# Side-chain swaps in a minibinder against a TIGR02444 family protein

The target was a TIGR02444 family protein from Paracoccaceae.

Target sequence: MNGEDALWAAITAAYARPGIAPLCLRLQDQGGIDVMVLLGLCYAARELGAPLSPAEVQALRSRSEPWRAAAVRPARALRIALRAPVAGVGDDQREGFRDRLKAVELAAERVQAGIIAEWLAARGAGAADPLPGLRSFLGGTPVTEGEIGQLLDAFGPDQGASR

Starting binder: MSEEDERHIREMLRLIKKYGGDDGAEEVLRFILKHKPSKRAVQAFADRLAELSPEDAFIFLRLFQDDYPGYRQ

The two are predicted to dock like this:
């Protein structure tokens, strides 16, 4: 399995765990958080054993930003704008178009996941502690320390709880 | 849970199984827009999907993000 497939599998499994999708959506919608980068940081810490330092978080954001600005953000902005009715356009037509935009936005995020995976594969040893990088990335958002722990715990082996 | 809710859950799961991936999620989205299943039925569907296929659940939850009951509150 290549690094992109491994990252994607881990992110999809984590996102599907109870409570993770609502938390990520709140951070995205209220805090402007890049969920793909967020989950990539948690993946690096828990699955690769190599958390990102604040400097590495900045480097990853800089590597991912051209694609995010060109595709992810514009698709998301249009999806949000078209929540409102448009004069001369029926609601069914507008919602059908919005459904296609959601798929485009997701495809753009899938490309972003590949960028993250390539960056992680080329980096050095990494930091010891995931919290400084995560706090730097999430700074100014209404996230709690407990919620940061919840995100991290969504990745890697589950030894503390039985299903 | 009503029999209508169970019927809706069963159909949404059938669509995911038949089409898979992005196509399956789009078919479920169209089903939701047309038949307007209850919030309970959509939540139960998502929970069952996460147990069967985390990847399919991720795709659905991501595509449905601003229309999924409970995630916008």
């Amino acid at each position: 399995m290549n690094g992109e497939d491994a990252l994607w599998a881990a992110i999809t499994a984590a996102y599907a765990r109870p409570g993770i999708a609502p938390l990520c959506l709140r951070l995205q919608d209220q805090g402007g958080i890049d969920v793909m980068v967020l989950l990539g940081l948690c993946y690096a810490a828990r699955e690769l054993g190599a958390p990102l330092s604040p400097a590495e978080v900045q480097a990853l954001r800089s590597r991912s930003e051209p694609w995010r600005a060109a595709a992810v953000r514009p698709a998301r902005a249009l999806r949000i704008a078209l929540r409102a009715p448009v004069a001369g356009v029926g609601d069914d037509q507008r919602e059908g178009f919005r459904d296609r935009l959601k798929a485009v936005e997701l495809a753009a995020e899938r490309v972003q996941a590949g960028i993250i995976a390539e960056w992680l594969a080329a980096r050095g040893a990494g930091a010891a502690d995931p919290l400084p990088g995560l706090r730097s990335f999430l700074g100014g958002t209404p996230v709690t320390e407990g919620e940061i722990g919840q995100l991290l715990d969504a990745f890697g082996p589950d030894q503390g709880a039985s299903r | 849970m009503s029999e209508e809710d169970e019927r809706h859950i069963r159909e949404m799961l059938r669509l995911i199984k038949k089409y898979g991936g992005d196509d399956g999620a789009e078919e479920v989205l169209r089903f939701i827009l047309k038949h307007k299943p209850s919030k309970r039925a959509v939540q139960a569907f998502a929970d069952r999907l996460a147990e069967l296929s985390p990847e399919d659940a991720f795709i659905f939850l991501r595509l449905f993000q601003d229309d999924y009951p409970g995630y916008r509150q």

All structures and binding effects here were model predictions, and experiments might show something different.

## Helix 4 and the tail

Round 1 tried R62I+L63W+D66N, and predicted affinity fell relative to the starting binder, which remained the running best. On binder helix 4, Arg62 had hydrogen-bonded to target Tyr15 and Gln28 and paired with Glu109. Binder Leu63 had rested on target Lys102 and Leu106, while binder Asp66 had formed salt bridges with target Arg79, Arg83 and Arg98. Removing those charge pairs plausibly hurt, but the variant could not be placed reliably, and no single swap could be blamed.

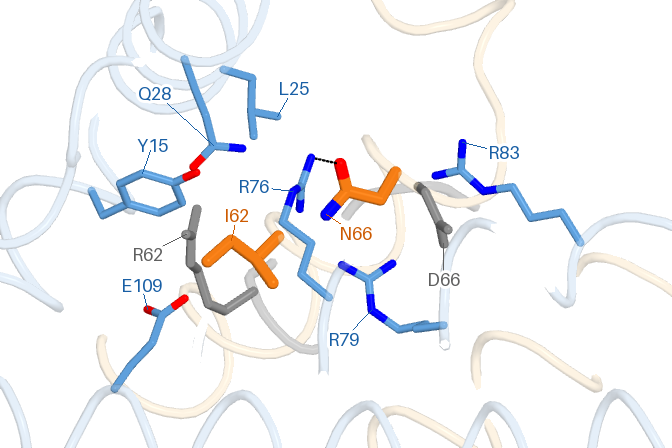
R62I and D66N near target Tyr15, Arg79, Arg83 and Glu109, with old side chains gray, new ones orange and target residues blue. Each close-up shows one of several predicted models, with close polar atoms joined by dashes; only those that persist from model to model count as bonds in the text.

In round 2, the Y71S variant was expected to bind about as well as the running best and was set aside. In the binder's tail, Tyr71 had leaned on target Leu25, whereas serine only grazed target Arg83. The ring's contact seemed dispensable.

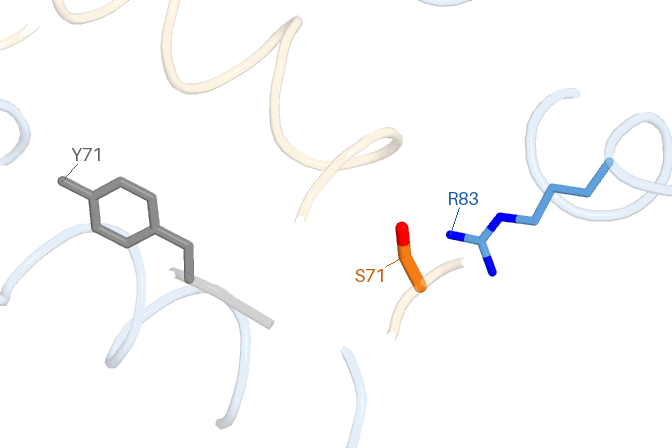
Y71S near target Arg83, with the old binder laid onto the new pose.

Round 3's D66E variant was modelled as about as good a binder as the running best and was not kept. The longer acid retained target Arg79 and Arg83, traded Arg98 for Arg76 and reached Leu25, but also approached the target's negative Asp29. Gains and costs may have cancelled.

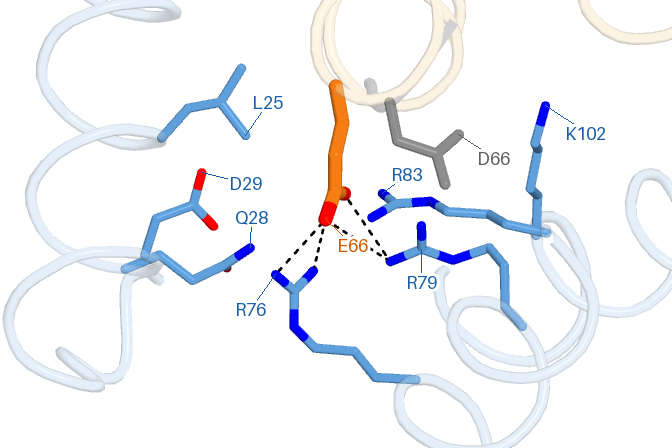
D66E among target Leu25, Asp29, Arg76, Arg79 and Arg83.

## Around target Asp99, Lys102 and Pro22

With L63M in round 4, predicted affinity rose sharply, and the variant became the running best. Binder Met63 kept leucine's contacts with target Lys102 and Leu106 and added Ala103. A longer, unbranched hydrophobic chain probably followed this helix surface more closely. Elsewhere, binder Leu33, Phe58 and Tyr68 picked up target Glu95, Ile11 and Pro22, respectively, so the benefit may have extended beyond one site.

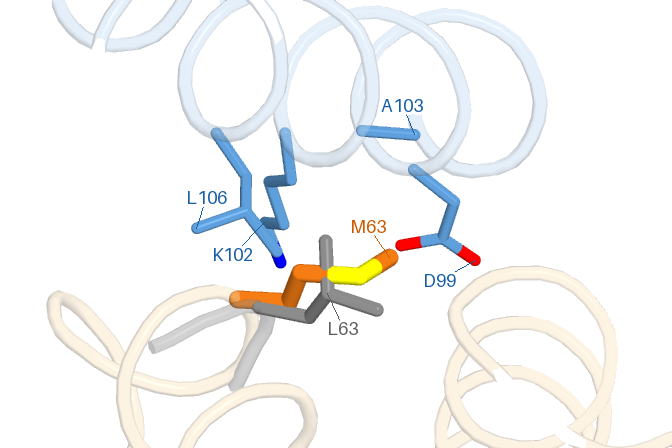
L63M against target Lys102, Ala103 and Leu106.

Round 5's L33R variant was expected to bind more avidly than the running best and was carried forward. On binder helix 2, Leu33 had simply lain against target Glu95. Arginine preserved that contact and added a salt bridge to target Asp99, apparently a better match for this acidic patch.

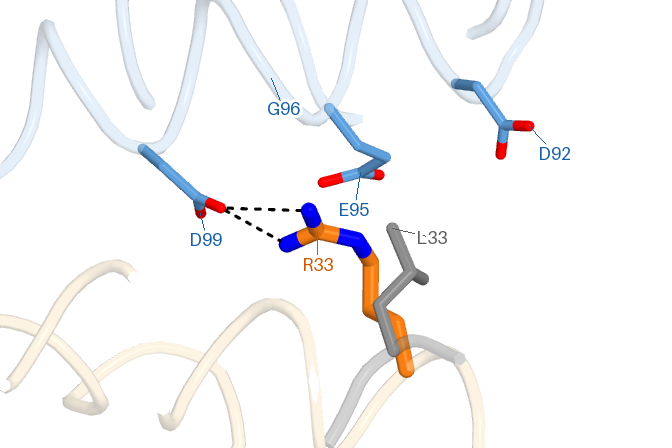
L33R beside target Glu95 and Asp99.

In round 6, Y68M gave a binder computed to be on a par with the running best, so Tyr68 stayed. The tyrosine had covered target Pro22 and Leu25, and methionine covered Ala21 and Leu25 instead. It looked like an even exchange of nonpolar contacts.

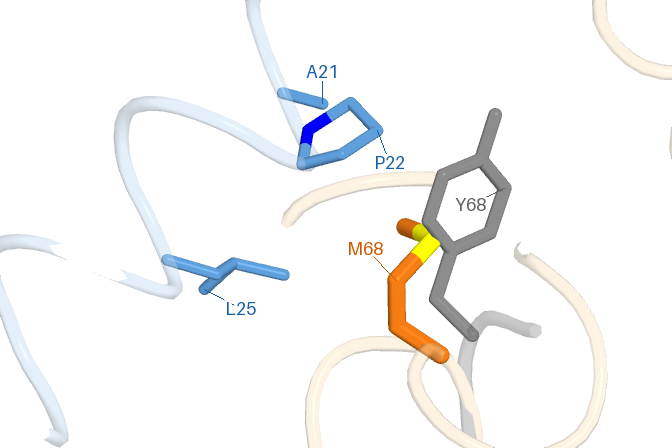
Y68M near target Ala21, Pro22 and Leu25.

For L29R in round 7, predicted affinity dropped far below the running best, and the swap was discarded. Binder Leu29 had sat against target Asp99. Arginine made a salt bridge there, but also brought its charge close to target Arg98 and Lys102, while binder Glu55 lost its hold on target Trp8 and Thr12. Repulsion may have shifted the binder, making the salt bridge's neighbours more important than the bridge itself.

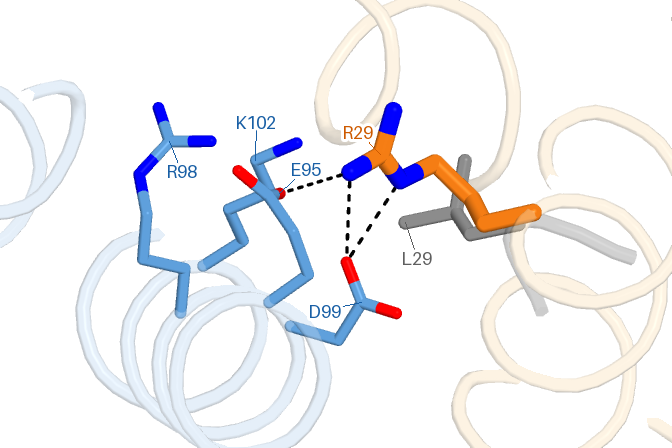
L29R among target Arg98, Asp99 and Lys102.

## Helix 2 and the charged patches

Round 8 combined D22A+D66E+R72I, which was predicted to bind more tightly than the running best and replaced it. Binder Asp22 had packed against target Ala103, which alanine only brushed. Binder Glu66 kept the bridges to target Arg79 and Arg83, gave up Arg98 and reached Leu25. Binder Arg72 had lacked a stable partner, and isoleucine just skimmed target Pro22. These contacts did not clearly explain the gain, and D66E alone had been neutral in an earlier background, so the credit belonged to the set.

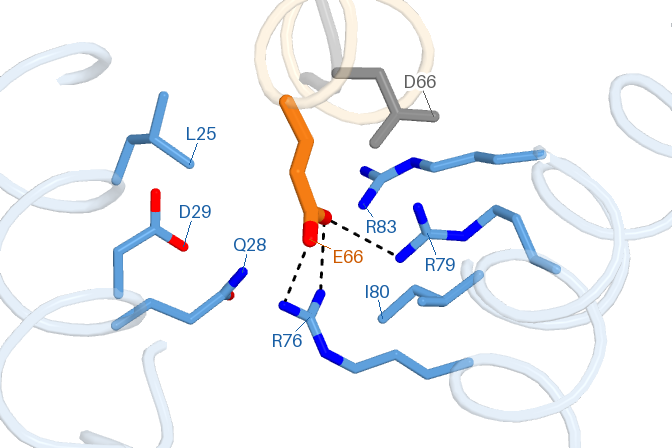
D66E near target Leu25, Asp29, Arg79 and Arg83.

Round 9's E26H+R30Y+A50L was modelled as a worse binder than the running best and was dropped. Binder Glu26 had lain along target Asp99 and Arg100; histidine hydrogen-bonded to Asp99 and touched Gly96 but left Arg100. Binder Tyr30 lost arginine's faint contact with target Asp99, while Leu50, on binder helix 3, met target Ala16 more fully than alanine had. Removing charges from helix 2 may have outweighed the new contacts, though the swaps were not tested separately.

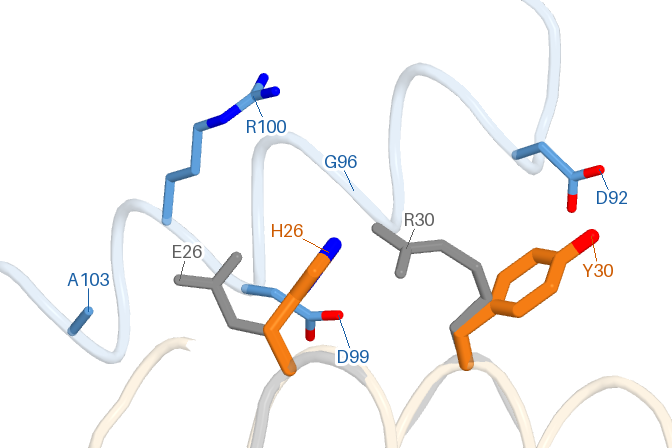
E26H and R30Y facing target Gly96, Asp99 and Arg100.

With R33A+R62E+I72V in round 10, computed affinity fell steeply, and the running best stood. Binder Ala33 lost arginine's contacts with target Glu95 and Asp99. Binder Glu62 still touched target Tyr15 and Leu106, but put a negative charge beside Glu109, where there had been a salt bridge. Binder Val72, like isoleucine, hardly reached target Pro22. The two charge changes were the likeliest causes, in unknown proportions.

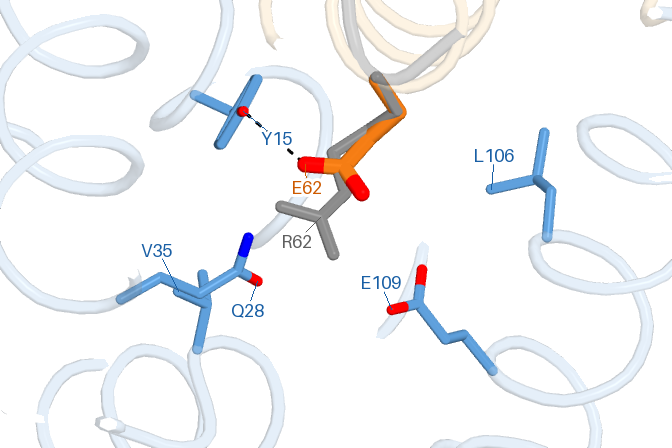
R62E beside target Tyr15, Leu106 and Glu109.

## The target surface from Trp8 to Asp29

In round 11, the F58Y variant was expected to bind about as avidly as the running best and was not adopted. Binder Phe58 had nestled against target Trp8, Thr12, Tyr15 and Leu106, and tyrosine kept all but Leu106. The shared ring seemed to do the work, with no evident benefit from the hydroxyl.

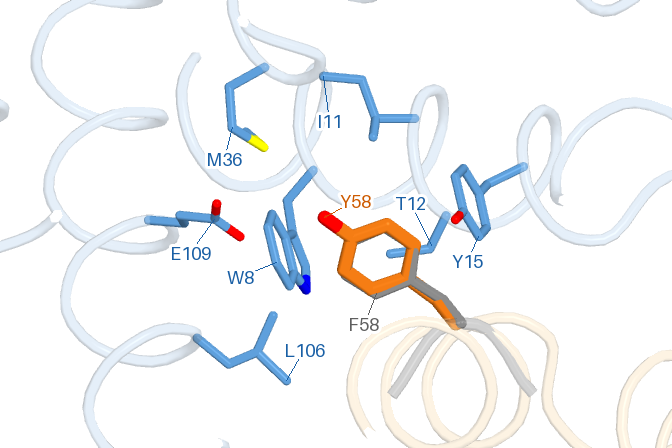
F58Y among target Trp8, Thr12, Tyr15 and Leu106.

Round 12's E55D+E66I+D67N was a far worse predicted binder than the running best and was rejected. Shortening binder Glu55 cost its hydrogen bond to target Trp8. Binder Ile66 could not keep the salt bridges to target Arg79 and Arg83, and binder Asn67 lost aspartate's bridges to target Arg83, Arg98 and Lys102. Helix 4 had probably been loosened at both ends.

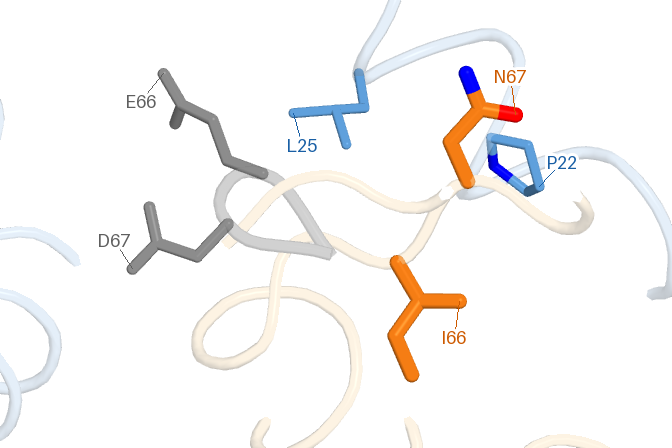
E66I and D67N with target Pro22 and Leu25, the old binder overlaid on the new pose.

For L61I in round 13, modelled affinity stayed roughly level, and the running best kept Leu61. Leucine had touched target Tyr15 and Ala21, while isoleucine, which branches nearer the backbone, reached only Tyr15. The Ala21 contact appeared to matter little.

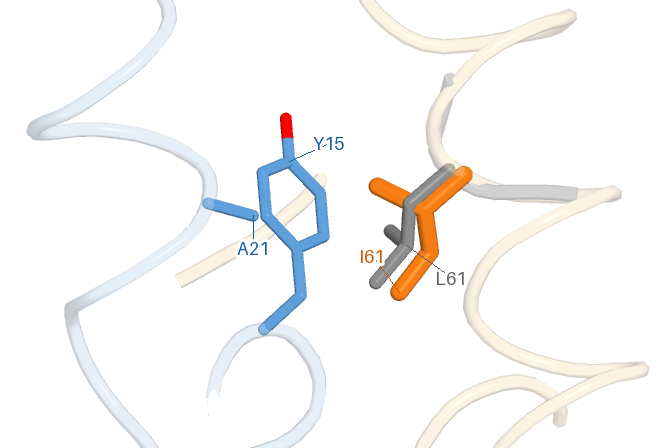
L61I beside target Tyr15 and Ala21.

Round 14's E26D+E55L+Q73G was predicted to bind much less avidly than the running best and went no further. Binder Asp26 lost glutamate's contact with target Arg100 and held its charge near target Asp99. Binder Leu55 still lay against target Trp8 and Thr12, but its side chain could not accept a hydrogen bond. A backbone hydrogen bond from binder Gly73 to target Gly19, which glutamine had merely brushed, evidently did not compensate. The swaps at 26 and 55 were both plausible culprits.

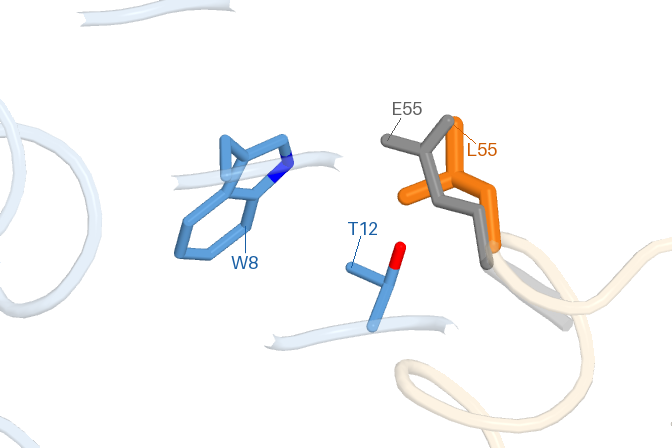
E55L against target Trp8 and Thr12.

In round 15, Q65M was computed to be about as good a binder as the running best and was left out. Binder Gln65 had hydrogen-bonded to target Tyr15 and the Ala21 backbone. Methionine gave up those bonds, kept the packing against Ala21 and Leu25 and added Pro22, perhaps making up the difference with nonpolar surface.

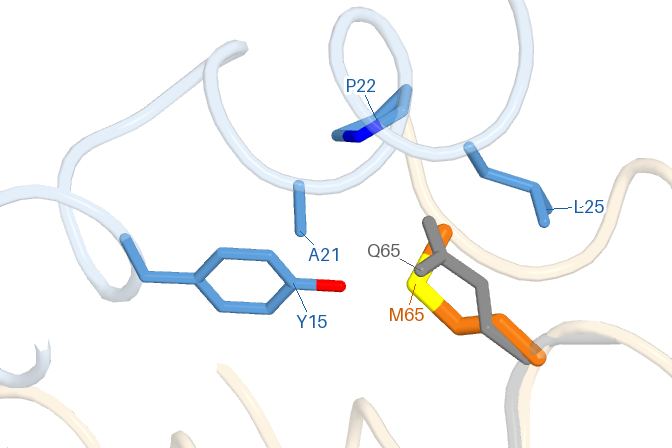
Q65M near target Tyr15, Ala21, Pro22 and Leu25.

With I32L+P54L+E66N in round 16, predicted affinity held about level, leaving the running best unchanged. Binder position 32 had no lasting target contact either way, and binder Leu54 sat on target Ala13 as proline had. Binder Asn66 lost the salt bridges to target Arg79 and Arg83, while binder Arg62 and Gln65 regained hydrogen bonds to target Tyr15 and Gln28, respectively. The acid at 66 therefore seemed replaceable, at least in this combination.

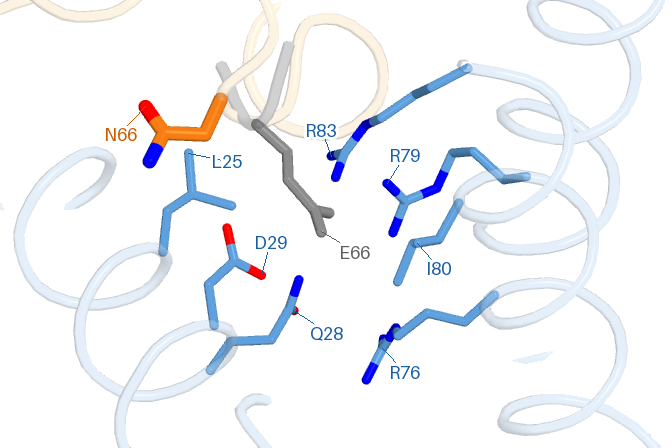
E66N near target Leu25, Asp29, Arg79 and Arg83.

## The whole interface

The best design overall came from round 8 and carried D22A+L33R+L63M+D66E+R72I. It was predicted to bind far better than the start, in a confidently modelled pose.

Its sequence: MSEEDERHIREMLRLIKKYGGADGAEEVLRFIRKHKPSKRAVQAFADRLAELSPEDAFIFLRMFQEDYPGYIQ

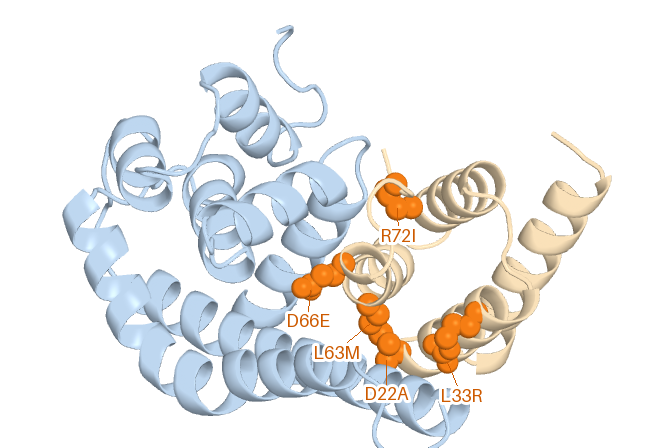
The final complex, with the target pale blue, the binder pale orange and side chains that differ from the start as orange spheres.

The predictions favored a binder whose helix 4 laid nonpolar side chains across target Trp8, Tyr15 and Leu106: an aromatic ring at 58, aliphatic residues at 59 and 61, and especially methionine at 63. Around that core, they favored binder Arg33 against target Asp99. Judging only from combined swaps, they also preferred binder Glu55 reaching target Trp8, binder Arg62 paired with target Glu109, binder Asp67 facing the target's basic cluster, and binder Glu26 beside target Arg100.

Binder positions 65, 66, 68 and 71 tolerated some change. The things to avoid, by these predictions, were arginine at binder position 29, close to target Arg98 and Lys102, and combinations that reversed the charge at 62, removed the acids at both 66 and 67, or broke the hydrogen bond to target Trp8.